# Fitting an antibody to a ferric uptake regulator

This site poses a problem of mixed chemistry. Positively charged arginines, exposed backbone and greasy side chains lie close together, so a binder must satisfy charges and hydrogen bonds while covering hydrophobic surface.

The target is the ferric uptake regulation protein of Bacteroides sp. CAG:927, possibly just one domain of it: MHIINKHDRIISMLTAAGIRLSHQRMAILQYLLDHNTHPTVADIYDHLHPEFPTLSRTTVYNTLKLLVESGAVTQLDIDTESAHYDADLSPHAHFLCRCCRRVFDVPLPSHPLEVPQGFTTDSVSISYHGLCPSCAKDTLLN

The starting binder is an antibody Fv: VH: QVQLQQSGAELMKPGASVKISCKSTGYNFTSASMEWIKQRPGHGLEWIGEINAKAGLANYNEKFKGKATFTADTSSNTAYMQLSSLTFEDSAVYYCARQTDDYSVPGLGYWGQGTSVTVSS VL: DIVMTQSPSSLSASLGGRVTITCKASQDIGKALGWYQHRPGKGPRLLIHYASKLLPGIPSRFSGGGSGRDYSFNISNLEPEDIATYYCLQDDDALTFGGGTKLEIK

Numbering runs sequentially along each chain. All structures and changes in binding here are computed by a model, and none is measured.

At the start, heavy-chain E35 and E50 form salt bridges with target R20, and E50 also pairs with R25. Heavy-chain S33, N52, K54 and Q99 hydrogen-bond to the target's backbone, while the light chain meets target H23, Q24 and T54. Each candidate is compared with the template, the best design so far.

## The light-chain loops and their neighbours

What does light-chain A32Y do, where a small alanine rests against target H23?

Prediction: The modelled interface improves, and this candidate becomes the template. Tyrosine keeps the contact, and light-chain D91 gains a backbone hydrogen bond to H23. The larger ring may help seat the histidine.

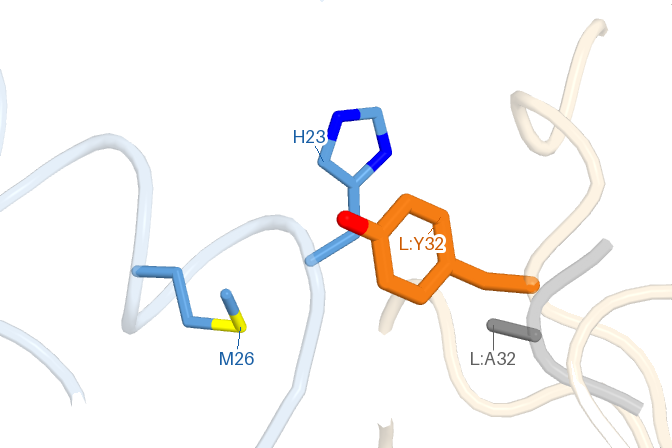
Light-chain A32Y near target H23 and M26, with the old side chain gray, the new one orange and target residues blue. Here and below, any dashes link polar atoms that lie close in one sampled model; the description keeps to bonds found in a majority of the models.

What about heavy-chain A32L with light-chain Y32L + D93R? The alanine grazes target G18, the tyrosine meets H23, and the aspartate touches Q24 and hydrogen-bonds to T54.

Prediction: Binding is greatly reduced in the model, which finds no reliable arrangement for the complex. Adding arginine near an already basic site may contribute, but the replacements cannot be separated.

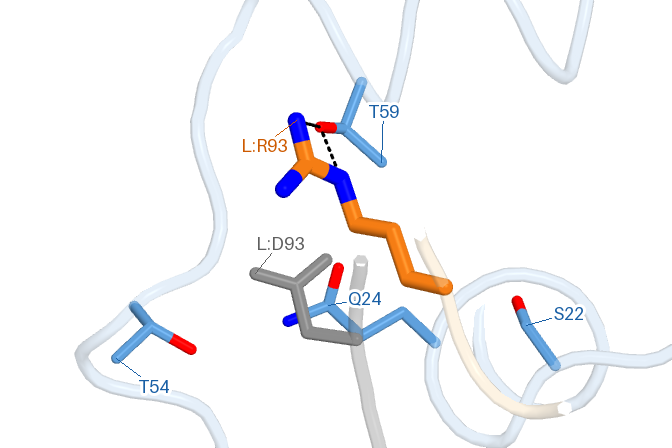
Light-chain D93R with target S22, Q24, T54 and T59.

How does heavy-chain L108A fare with light-chain I29A + D92R? The leucine and isoleucine brush target R20 and H23 respectively, while the aspartate hydrogen-bonds to H23 and Q24.

Prediction: The set is expected to destabilize the complex severely, and its placement is uncertain. Shrinking hydrophobic residues could loosen the loops, and arginine may not fit the aspartate's polar network.

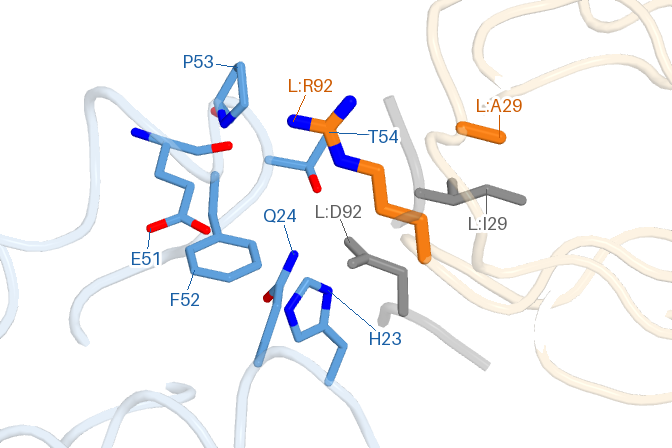
Light-chain D92R + I29A, laid onto the earlier pose, near target H23, Q24, F52 and T54.

Is there room for heavy-chain K54Y + V105K with light-chain D93W? The lysine skims target A16, A17 and S70, the valine skims L21, and the aspartate engages Q24 and T54.

Prediction: This combination is predicted to be very harmful. Without a trustworthy structure, there are no contacts to explain why.

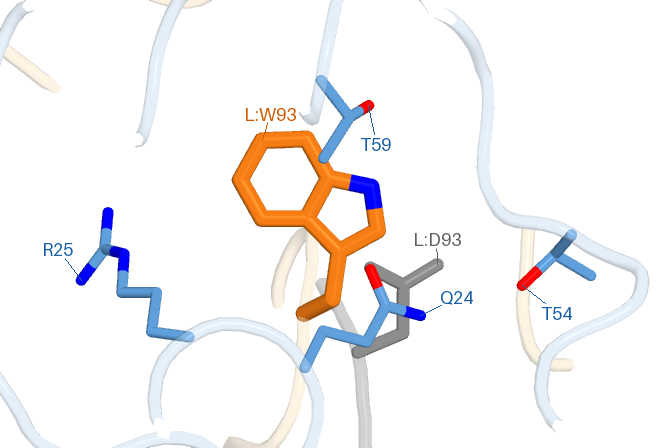
Light-chain D93W with target Q24, R25, T54 and T59.

What happens with light-chain G30Q, at a glycine that only just reaches target H23?

Prediction: Modelled binding is essentially unchanged, so the template stays. Glutamine leans on H23 and hydrogen-bonds to target E51, perhaps gaining little over the bonds it would make with water.

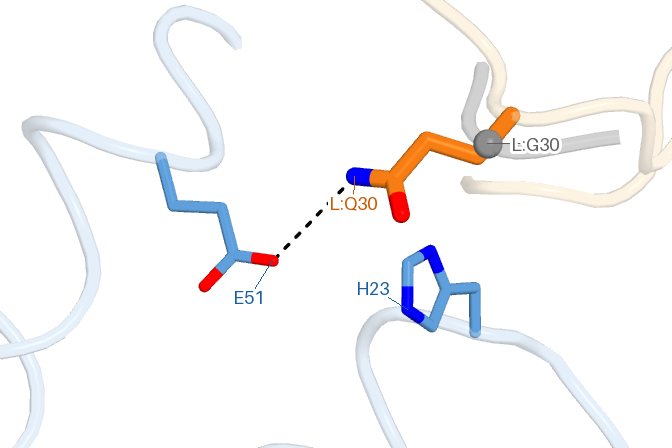
Light-chain G30Q beside target H23 and E51.

What follows from heavy-chain S31N + N59W with light-chain D93N? The serine lightly touches target T15 and G18, the asparagine grazes R25, and the aspartate contacts Q24 and T54.

Prediction: The modelled interface deteriorates. Light-chain N93 hydrogen-bonds to target Q24 and T59, but the tryptophan makes only glancing contacts and heavy-chain N52 loses its bond to the A17 backbone. That loss and the removed negative charge are both possible causes.

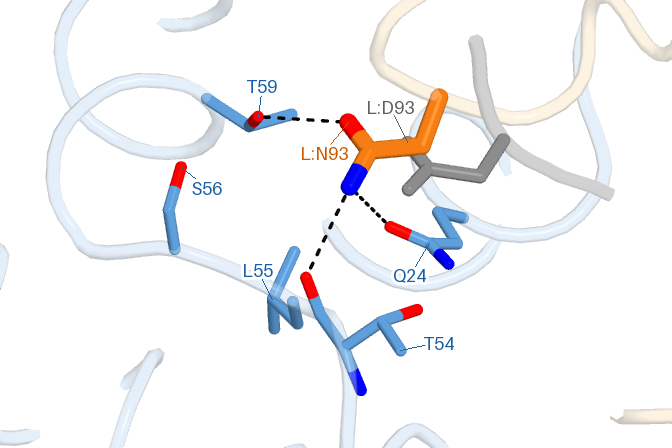
Light-chain D93N among target Q24, T54 and T59.

## The heavy chain around target R20 and L21

What is the effect of heavy-chain S31I + E35D + L108Y? The serine brushes target T15 and G18, the glutamate forms a salt bridge with R20, and the leucine just reaches that arginine.

Prediction: A large drop in binding is computed. Tyrosine hydrogen-bonds to R20, but neither I31 nor D35 holds a steady contact, and heavy-chain S33, N52 and Q99 lose bonds to the target backbone. Aspartate keeps glutamate's charge but is probably too short for this bridge.

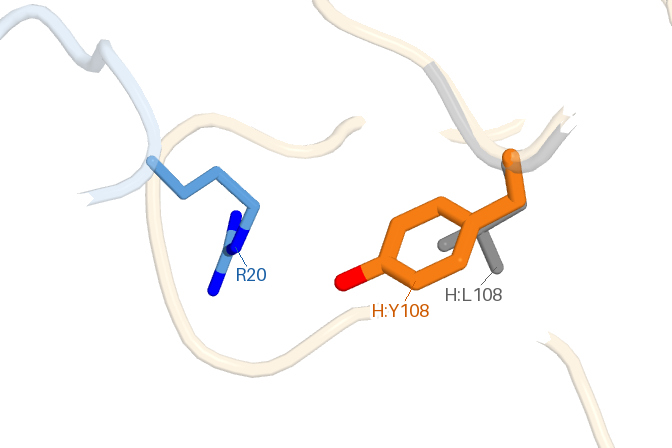
Heavy-chain L108Y at target R20, with the old binder laid onto the new pose.

Does heavy-chain P106F matter, where proline lies against target L21?

Prediction: It is predicted to be harmless but no real help, and is not kept. Phenylalanine extends the contact to target M26, and heavy-chain Q99 now meets R20. The contacts do not explain the lack of gain.

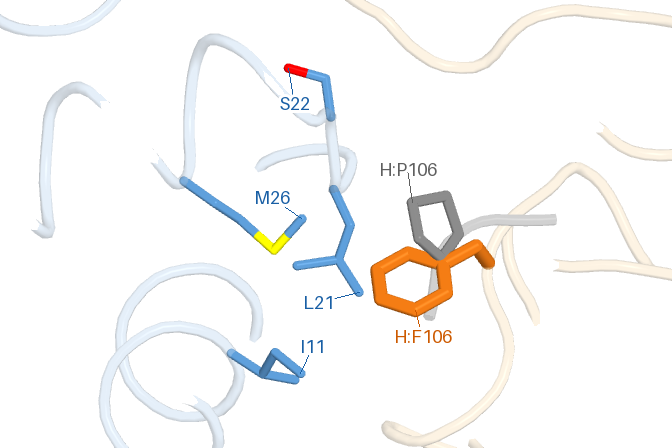
Heavy-chain P106F with target I11, L21, S22 and M26.

## The helix bearing target L66 and the flanking loops

How about heavy-chain A32H + A55L + P106F? The first alanine grazes target G18, the second grazes L66 and E69, and the proline touches L21.

Prediction: Together they are expected to stabilize the complex, and all enter the template. Leucine nestles among target I19, L66, E69 and S70, phenylalanine covers L21, S22 and M26, and histidine remains peripheral. Since P106F alone changes little, filling the partly hydrophobic hollow with leucine is a plausible explanation, though A55L is not tested alone.

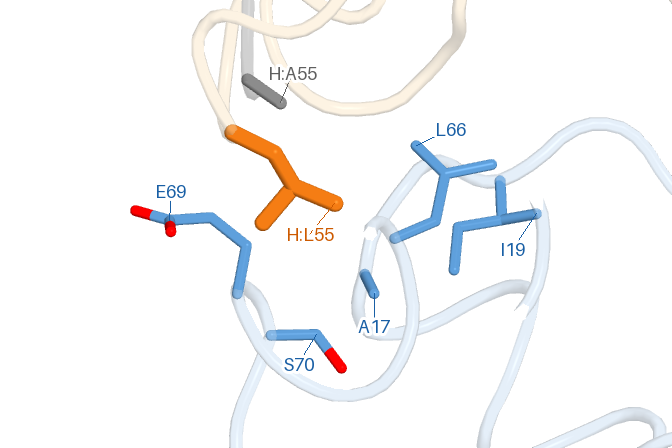
Heavy-chain A55L among target A17, I19, L66, E69 and S70.

What comes of heavy-chain N52D with light-chain D93E + L95I? The asparagine hydrogen-bonds to the backbone of target A17 and G18, the aspartate touches Q24, and the leucine lies along R20.

Prediction: Modelled binding falls sharply, and the antibody shifts. Light-chain E93 hydrogen-bonds to target T59 and I95 stays on R20, but heavy-chain D52 merely touches L66 and heavy-chain E35 loses its salt bridge. Aspartate lacks asparagine's hydrogen-bond donor, which may unsettle the backbone contacts.

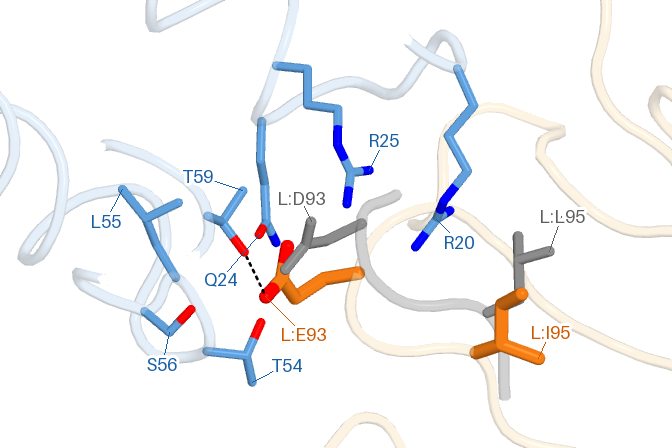
Light-chain D93E + L95I near target R20, Q24, T54 and T59.

What do heavy-chain S31I and light-chain D91Q + D92N bring? The serine skims target T15 and G18, D91 skims S22 and H23, and D92 hydrogen-bonds to H23 and Q24 while touching F52.

Prediction: They are predicted to destabilize the complex. Light-chain Q91 and N92 add hydrogen bonds to target L21 and S22, and heavy-chain K54 pairs with E69. However, heavy-chain N52 and K54 lose backbone bonds to A17 and A16, which may outweigh those gains.

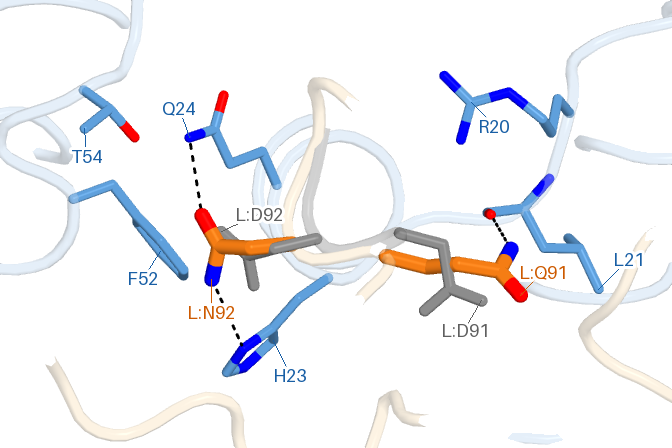
Light-chain D91Q + D92N with target L21, H23, Q24 and F52.

What does light-chain D92N do alone, at that same contact with target H23, Q24 and F52?

Prediction: Computed binding holds steady, and so does the template. Asparagine leaves F52 but still hydrogen-bonds to H23 and Q24, so the charge seems dispensable. The preceding loss probably involves its companion replacements.

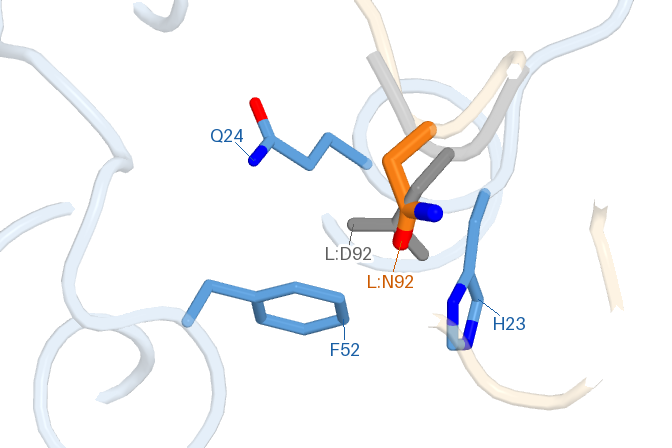
Light-chain D92N beside target H23, Q24 and F52.

How do heavy-chain S31K + L55W + F106Y fit? The serine brushes target T15 and G18, leucine sits among I19, L66, E69 and S70, and phenylalanine covers L21, S22 and M26.

Prediction: The trio is harmful in the model. Tryptophan loses I19 and L66, tyrosine trades M26 for H23, and the new lysine stays peripheral. Heavy-chain K54 also lets go of target A16 and A17. Tryptophan may be too bulky for the hollow.

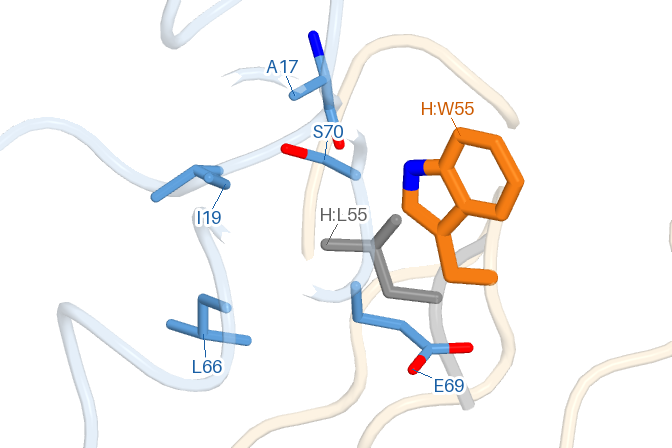
Heavy-chain L55W with target A17, I19, L66, E69 and S70.

## The contacts at target G18 and H23

What changes with heavy-chain S33A, where the serine's backbone hydrogen-bonds to that of target G18?

Prediction: Predicted binding is about the same, and the template keeps serine. Alanine preserves the backbone bond, suggesting that the hydroxyl contributes little.

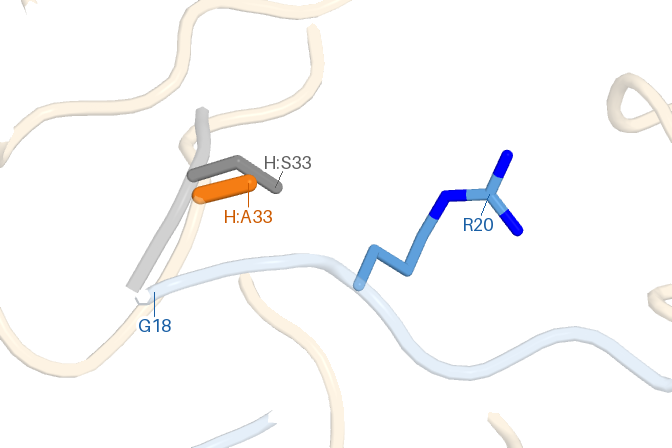
Heavy-chain S33A near target G18 and R20.

What results from heavy-chain T100S with light-chain Y32D + D92N? The threonine has no lasting target contact, tyrosine rests against target H23, and aspartate engages H23, Q24 and F52.

Prediction: Binding is improved in the model, making this the template. Light-chain D32 hydrogen-bonds to H23, light-chain N92 bonds to Q24 and T54, and heavy-chain S100 stays out of contact. D32 may take over as the histidine's polar partner, though its effect is not isolated.

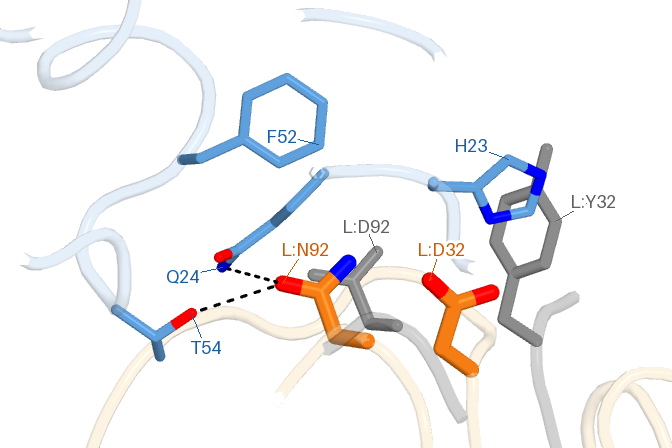
Light-chain Y32D + D92N with target H23, Q24, F52 and T54.

## What the target asks for

That candidate is the best overall, with a confidently modelled interface and far better predicted binding than the start. It carries heavy-chain A32H + A55L + T100S + P106F and light-chain A32D + D92N.

Its sequence is: VH: QVQLQQSGAELMKPGASVKISCKSTGYNFTSHSMEWIKQRPGHGLEWIGEINAKLGLANYNEKFKGKATFTADTSSNTAYMQLSSLTFEDSAVYYCARQSDDYSVFGLGYWGQGTSVTVSS VL: DIVMTQSPSSLSASLGGRVTITCKASQDIGKDLGWYQHRPGKGPRLLIHYASKLLPGIPSRFSGGGSGRDYSFNISNLEPEDIATYYCLQDNDALTFGGGTKLEIK

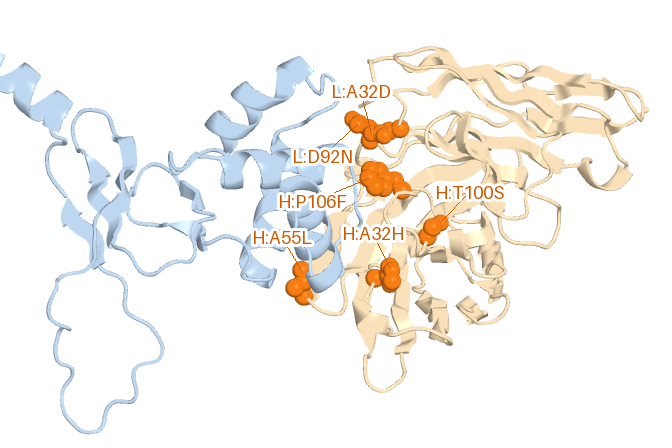
The final complex, with the target pale blue, the binder pale orange and side chains that differ from the start as orange spheres.

The predictions favor keeping glutamates at heavy-chain 35 and 50 for target R20 and R25, along with the bonds from heavy-chain S33, N52, K54 and Q99 to the target backbone. They favor a medium hydrophobic side chain at heavy-chain 55, facing target I19 and L66. Heavy-chain Y103 and F106 cover target L21 in the best design, although proline at 106 does about as well when tested alone.

At light-chain 32, tyrosine beats alanine beside target H23, and aspartate does better still in company with its partner replacements. Light-chain 92 accepts aspartate or asparagine for hydrogen bonding to target Q24.

The model argues against shortening heavy-chain E35, removing the donor at heavy-chain N52, putting tryptophan at heavy-chain 55, placing arginine at light-chain 92 or replacing light-chain D93. Each warning comes from combined replacements, so individual blame is uncertain. Across these candidates, the predictions favor preserving the salt bridges and backbone bonds over simply adding contacts.